# Antibody Fv variants against a nucleotidyltransferase domain-containing protein

The target is a nucleotidyltransferase domain-containing protein from Pseudomonadota.

Target sequence: MLTEPLRELLSHFHSIKSAFVYGSVAKGTDTERSDIDLMVVGDNLNLSELYSAAQNAEMRLGRKVSPTFLSPEEWQRKASQKGSFVRKVSTLPKIFLIGSEKDLQAWASKN

Starting Fv, numbered sequentially along each chain: VH: QITLKESGPTLVKPTQTLTLTCTFSGFSLSNSQILLSWIRQPPGKALEWLASILRNDGKLYNPSLKSRLTVTKDTSKNQVVLTMTNMDPVDTATYYCARSTPFYIDYWGQGTLVTVSS VL: DIQMTQSPSSLSTSVGDRVTITCRASQDVFNFLAWYQQKPGKAPKLLIYDADILESGVASRFSGSGSGTDFTFTISSLQPEDVATYFCQQGFRLPWTFGQGTKLEIK

Predicted structure:
Amino acid sequence: MLTEPLRELLSHFHSIKSAFVYGSVAKGTDTERSDIDLMVVGDNLNLSELYSAAQNAEMRLGRKVSPTFLSPEEWQRKASQKGSFVRKVSTLPKIFLIGSEKDLQAWASKN
Amino acid sequence: QITLKESGPTLVKPTQTLTLTCTFSGFSLSNSQILLSWIRQPPGKALEWLASILRNDGKLYNPSLKSRLTVTKDTSKNQVVLTMTNMDPVDTATYYCARSTPFYIDYWGQGTLVTVSS
Amino acid sequence: DIQMTQSPSSLSTSVGDRVTITCRASQDVFNFLAWYQQKPGKAPKLLIYDADILESGVASRFSGSGSGTDFTFTISSLQPEDVATYFCQQGFRLPWTFGQGTKLEIK
Repeated sequence: MLTEPLRELLSHFHSIKSAFVYGSVAKGTDTERSDIDLMVVGDNLNLSELYSAAQNAEMRLGRKVSPTFLSPEEWQRKASQKGSFVRKVSTLPKIFLIGSEKDLQAWASKN
Repeated sequence: QITLKESGPTLVKPTQTLTLTCTFSGFSLSNSQILLSWIRQPPGKALEWLASILRNDGKLYNPSLKSRLTVTKDTSKNQVVLTMTNMDPVDTATYYCARSTPFYIDYWGQGTLVTVSS
Repeated sequence: DIQMTQSPSSLSTSVGDRVTITCRASQDVFNFLAWYQQKPGKAPKLLIYDADILESGVASRFSGSGSGTDFTFTISSLQPEDVATYFCQQGFRLPWTFGQGTKLEIK
């Protein structure tokens, strides 16, 4: 329910390989004032349009949407970094909007 | 060789609009992971991010200053322009243009001191 | 906004000493943390990104560590040319925010 406006808006971006909600919303510990933490992974992402889509979703949901954008190459690189987002998020709850956990694991295991 | 150079007035009066131009070379904004960013540093204070511009004319603004800021680009001249309205003495700072990723700043211009006083 | 707090605000020590500066974020920023050096009268220079990765061309006496909310910047053996202000920056969320800086001087 809370994630459907995001799923709809992101579905128009063919460059997105994976997108998921994490943080308090994904853990089920959020309040109506909590940010919606959004991760988007894809090649050659159009950041200007994606930031605009996030702002549109904020207006529709009445809650701040905080996006982070990585390429698959950046995802792979950060998988080797201690304390990185990629390493930490692998064990955390996620609500996938596009793709699945398998996509993330495949990129993390490649050289 | 990557270079960035700020140009514009060094003295403005309160209520006036500041216009600064960044002329850059050695890279292109066509890369989706490169931003041209404006950052300022008031004397003796922390740096403050103001705005960034991306390829395809995407624009990001510091929410605390968004109503006063406009950033535009002229790709034919490798220039980005920052406009800041209603200047006040507290806006006295060194203004930097910089090349950045979405996460950190890897090249800085020399900066230009802008003083706001009567 | 994510607040960045550095400690100490200033530090005076001797050539050859080990220098440690800390930076604390008000929220988890994972490893989206950079360290900059700003020498007097000059623009900032990137030293470290992703908390512990040295930028190309930066001397190996500089290092960073930490993740989440607590970060440490270290100069293993202070050199005269290291007189500068050092500050951290979080890059996890906009607006990017910076620590207030640590002014490093030599006794």

Every structure and outcome here is computed by a predictive model, and nothing has been measured in the lab.

Round 1. The change is H:F103W in CDR-H3 (H: and L: mark the binder's heavy and light chains, and target residues have no prefix). The phenylalanine rests against L70 on a target strand. The variant is predicted to bind more weakly, so the starting design remains the baseline. The model cannot place the new complex reliably, which leaves no contacts to interpret. The larger indole ring may simply be hard to fit here.

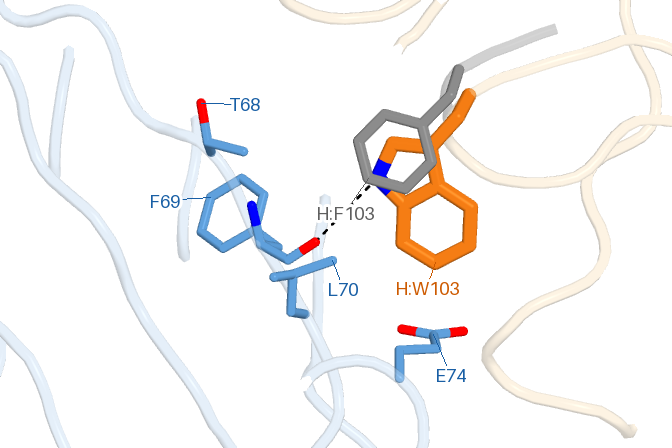
H:F103W, with the old side chain in gray, the new one in orange, and target residues T68, F69, L70 and E74 in blue. The close-ups each come from a single predicted structure, whose polar contacts are dashed; the text counts only contacts that most of the models share.

Round 2. H:G58V adds a side chain in CDR-H2, where glycine only grazes S48 on a target helix. Predicted affinity increases sharply, and the variant becomes the baseline. Valine packs against S48, and CDR-H1 gains contacts too: H:S32 meets N46 and forms a backbone-to-backbone hydrogen bond with L47, while H:Q33 bonds to the backbone of L45. L:L94 loses its contact with Y51. Filling the space beside the helix probably settles the heavy chain into a better position, so the benefit may reach well beyond the valine.

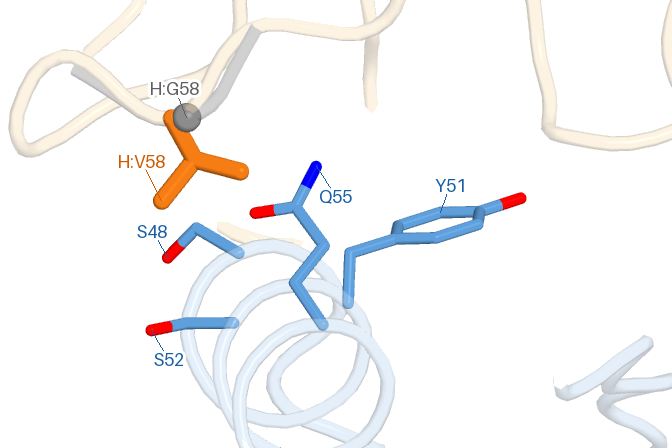
H:G58V near target residues S48, Y51, S52 and Q55, with the old binder superimposed on the new pose.

Round 3. L:D50Y replaces a CDR-L2 aspartate that forms salt bridges with R77 and K78. The change is computed to be strongly unfavorable and is dropped. No trustworthy pose emerges, so the explanation has to come from the old contacts. A bulky, neutral tyrosine cannot offset the positive charge on this helix, and losing that pairing is the likely cost.

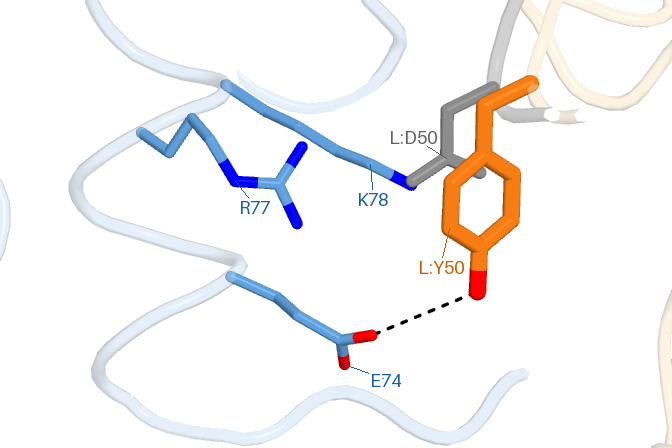
L:D50Y beside target residues E74, R77 and K78.

Round 4. H:R55S shortens a CDR-H2 arginine that makes only glancing contact with N46 and S48. This variant is predicted to bind more tightly and is carried forward. Serine hydrogen-bonds to S48, and neighboring H:N56 gains a hydrogen bond to E49. The start of this helix seems to have little use for a long, positive side chain, whereas a short hydroxyl can reach a partner directly.

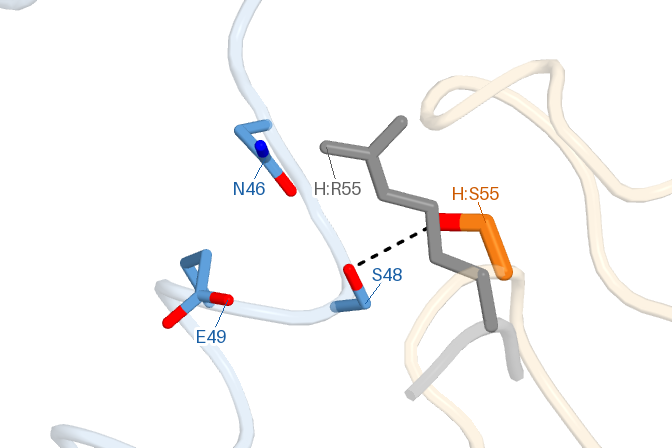
H:R55S with target residues N46, S48 and E49.

Round 5. H:F103R puts a charge in CDR-H3, where the phenylalanine now lies against T68 and L70. Predicted affinity increases, and the baseline takes on the arginine. It forms a salt bridge with E74 and a hydrogen bond to the backbone of F69, while H:P102 gains packing against F69. Meanwhile, L:N31 loses its hydrogen bonds to K78 and Q81, and L:F32 loses contact with K78. Set beside the tryptophan result, this suggests that the site rewards a flexible, positive hydrogen-bond donor over a larger ring.

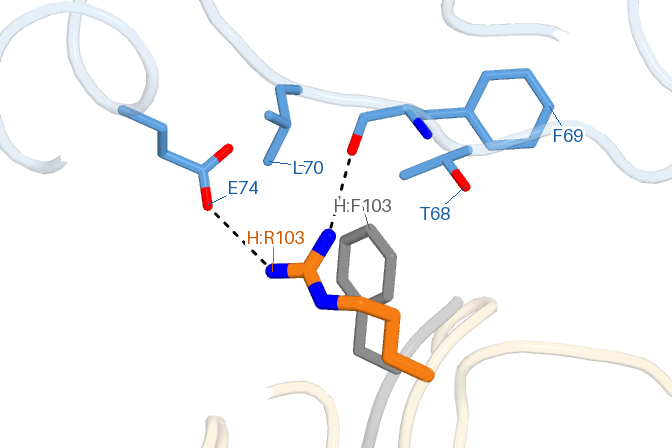
H:F103R among target residues T68, F69, L70 and E74.

Round 6. H:K59H alters a CDR-H2 residue whose backbone hydrogen-bonds to Q55. Predicted affinity is essentially unchanged, and lysine stays. Histidine keeps the same bond, as is reasonable for a contact made through the main chain. Elsewhere, H:N56 loses its hold on S48 and H:R103 comes close to the like-charged K78, with no clear net effect.

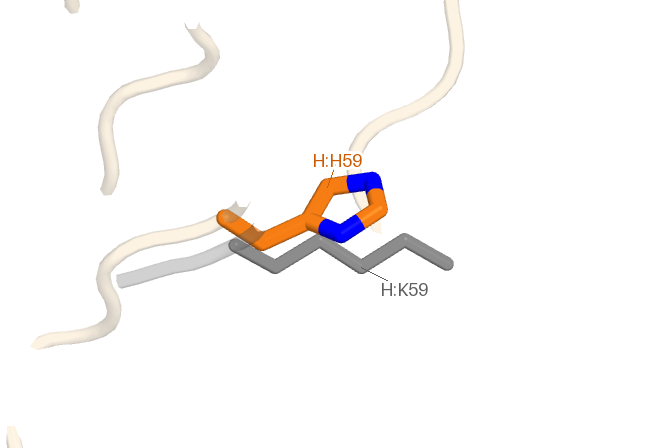
H:K59H, with no target residue near enough to be drawn.

Round 7. L:N31D turns an amide into a carboxylate in CDR-L1, where the asparagine now just brushes K78 and F85. The change is computed to be favorable and joins the baseline. Aspartate forms a salt bridge with K78, packs against S84 and hydrogen-bonds to the backbone of F85. H:Q33 also picks up contact with N44. Because asparagine and aspartate are nearly the same size, the gain most likely comes from placing a negative charge between a lysine and a backbone NH.

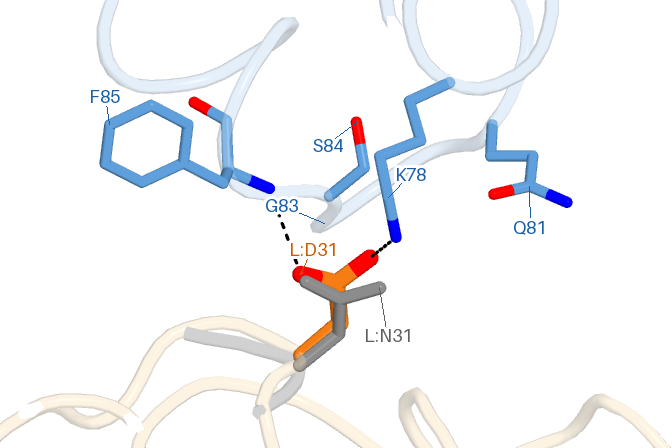
L:N31D with target residues K78, Q81, G83, S84 and F85.

Round 8. H:S32I places a larger, hydrophobic side chain in CDR-H1. The serine touches N46, and its backbone hydrogen-bonds to that of L47. The computed effect is neutral, so the baseline keeps serine. Isoleucine preserves these interactions and also reaches N44. Extra nonpolar contact with a polar loop apparently counts for little.

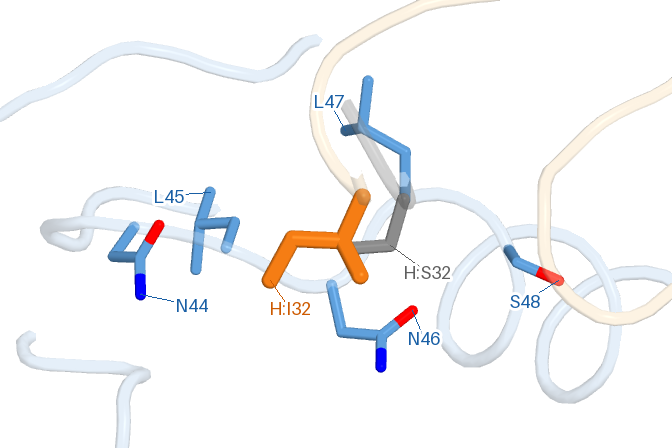
H:S32I along target residues N44 through S48.

Round 9. L:D31S exchanges the CDR-L1 aspartate that engages K78, S84 and the F85 backbone for a small, neutral residue. Predicted affinity decreases, and aspartate is retained. Serine scarcely reaches K78 or F85, and the framework residue L:S67 loses contact with G83. Both serine and asparagine fall short of aspartate, which suggests that polarity is no substitute for negative charge here.

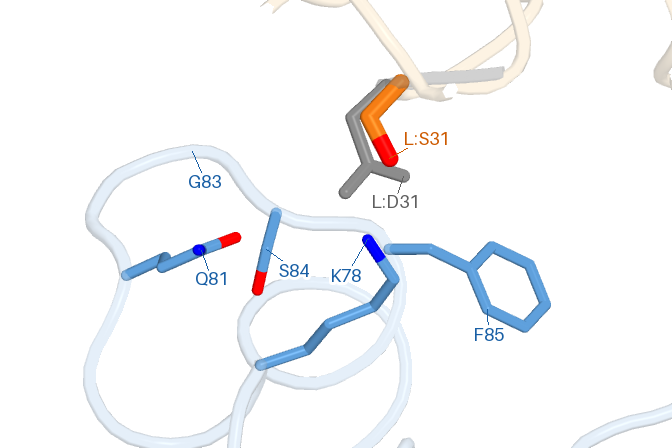
L:D31S near target residues K78, Q81, G83, S84 and F85.

Round 10. H:S55E lengthens the CDR-H2 residue that hydrogen-bonds to S48 and makes it acidic. The variant is predicted to bind about as tightly as the baseline and is not adopted. Glutamate still bonds to S48, though through its backbone. The serine hydroxyl therefore looks dispensable, and a longer side chain is tolerated. The gain in round 4 may owe more to removing arginine than to adding serine.

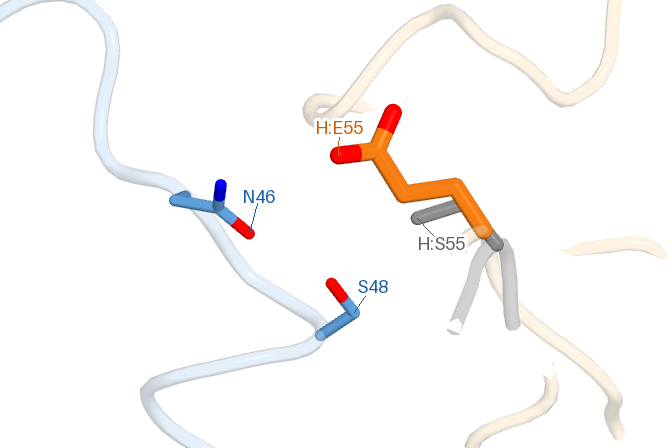
H:S55E beside target residues N46 and S48.

Round 11. H:P102V replaces a CDR-H3 proline nestled against the hydrophobic patch of L47, Y51 and F69. The change is computed to be unfavorable, so proline stays. Valine touches the same residues, and the contacts alone do not explain the loss. Its branched side chain might fit less comfortably or shift the shape of the loop.

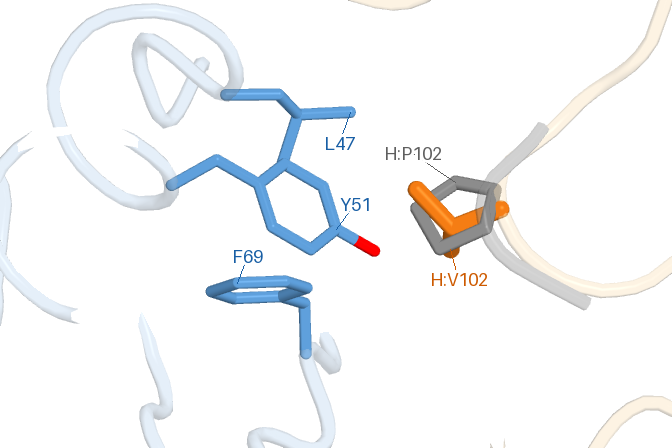
H:P102V facing target residues L47, Y51 and F69.

Round 12. L:F30V swaps out a CDR-L1 aromatic ring that lies against F85 and K88. The variant is predicted to bind more weakly and is set aside. Valine still meets F85 but no longer reaches K88, and L:D31 loses its hydrogen bond to the F85 backbone. The ring probably both covers the target surface and helps hold the adjacent aspartate in position.

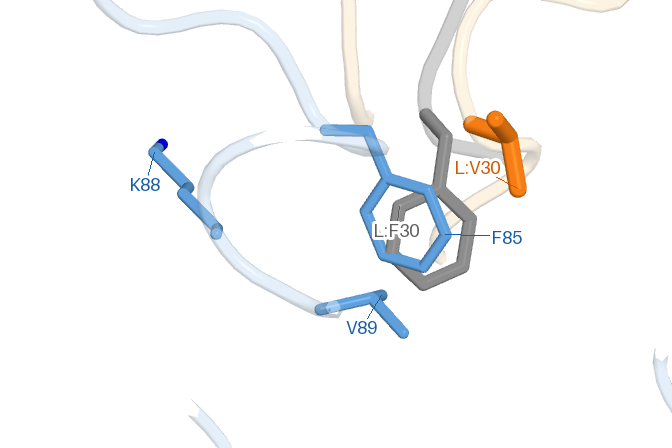
L:F30V with target residues F85, K88 and V89.

Round 13. H:P102A puts alanine in place of the CDR-H3 proline that contacts L47, Y51 and F69. Predicted affinity holds about level, and the baseline is unchanged. Alanine retains only the contact with F69, yet it avoids the penalty seen with valine. The proline ring thus appears unnecessary, and valine's problem is more plausibly its branched shape. Touching more of the target does not always mean fitting it better.

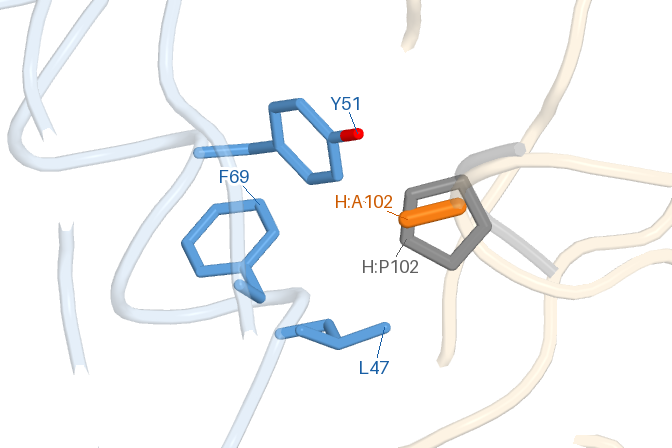
H:P102A facing target residues L47, Y51 and F69.

Round 14. L:D31R reverses the charge of the CDR-L1 residue that pairs with K78 and contacts S84 and the F85 backbone. Predicted affinity decreases steeply, and the baseline keeps aspartate. Arginine gives up all of those interactions and lies against Q81 instead, while H:Q33 loses contact with N44. Repulsion from K78, perhaps compounded by bulk, would fit the pattern at this position: negative does best, neutral less well and positive worst.

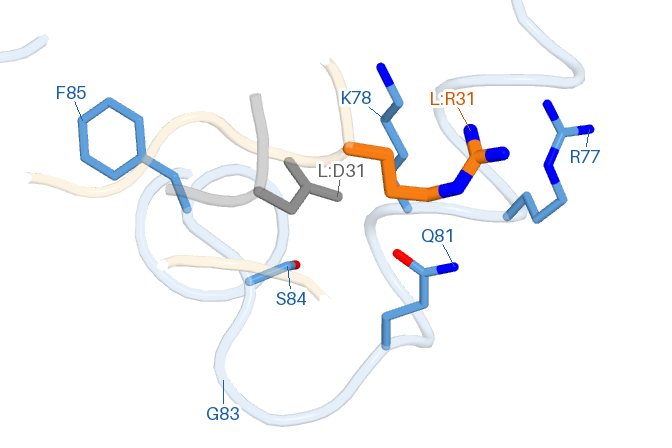
L:D31R among target residues R77, K78, Q81, G83, S84 and F85.

Round 15. H:S32E introduces an acid in CDR-H1, where serine sits against N46 and shares a backbone hydrogen bond with L47. The change makes no appreciable difference to predicted affinity and is not kept. Glutamate maintains those contacts and adds a hydrogen bond to N46, which may merely replace bonds to water. Since serine, isoleucine and glutamate fare alike, the backbone probably makes this position's main contribution.

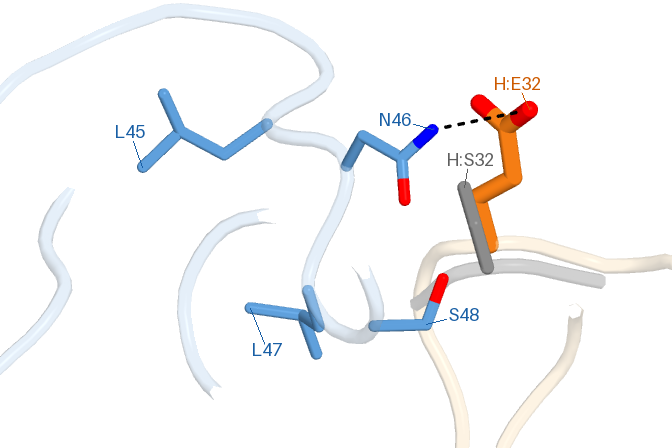
H:S32E along target residues L45 through S48.

Round 16. L:L94V shortens a CDR-L3 leucine whose backbone hydrogen-bonds to K64. The result is computed to be about even with the baseline, so leucine remains. Valine makes the same bond. As in round 6, a main-chain contact seems to leave some freedom in the choice of side chain.

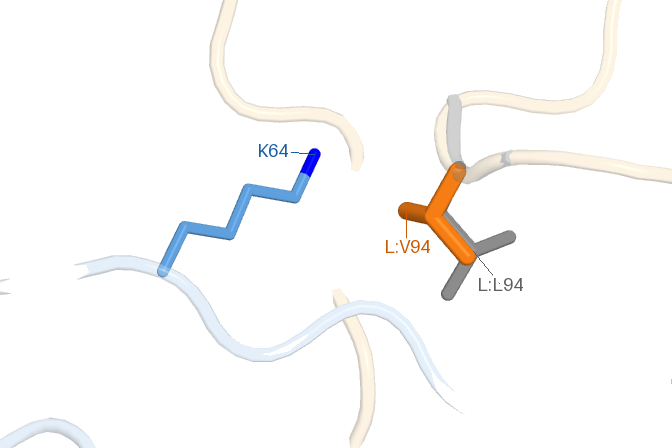
L:L94V beside target residue K64.

The best design overall is the baseline established in round 7, which carries H:R55S, H:G58V, H:F103R and L:N31D. It is predicted to bind far more tightly than the starting Fv, and its interface is modelled with confidence.

Final sequence: VH: QITLKESGPTLVKPTQTLTLTCTFSGFSLSNSQILLSWIRQPPGKALEWLASILSNDVKLYNPSLKSRLTVTKDTSKNQVVLTMTNMDPVDTATYYCARSTPRYIDYWGQGTLVTVSS VL: DIQMTQSPSSLSTSVGDRVTITCRASQDVFDFLAWYQQKPGKAPKLLIYDADILESGVASRFSGSGSGTDFTFTISSLQPEDVATYFCQQGFRLPWTFGQGTKLEIK

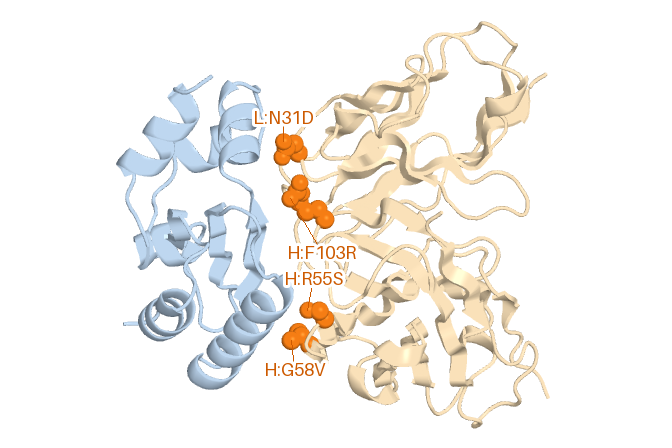
The whole final complex, with the target in pale blue, the binder in pale orange and the side chains that differ from the start as orange spheres.

The predictions favor a binder that matches this target's charges locally. Aspartates at L:D31 and L:D50 both pair with K78, although L:D50 also lies near the like-charged E74. Arginine at H:R103 reaches E74 and the F69 backbone. Further salt bridges join L:D28 to K88 and L:R93 to D35 and D37, but no round tests their importance.

For packing, the predictions favor a compact hydrophobic side chain at H:V58 against S48, an aromatic ring at L:F30 against F85 and K88, and proline or alanine at H:P102 beside F69. H:L54 and H:L60 cover Y51, L:F32 meets T68 and F85, and L:F92 meets Y22, though these too are untested. Serine and glutamate serve about equally at H:S55. H:S32, H:K59 and L:L94 hydrogen-bond through their backbones and tolerate the substitutions tried.

The largest predicted penalties come from arginine at L:D31, tyrosine at L:D50 and leaving glycine in place of H:V58. The predictions also disfavor serine or asparagine at L:D31, arginine at H:S55, aromatic rings at H:R103, and valine at either H:P102 or L:F30.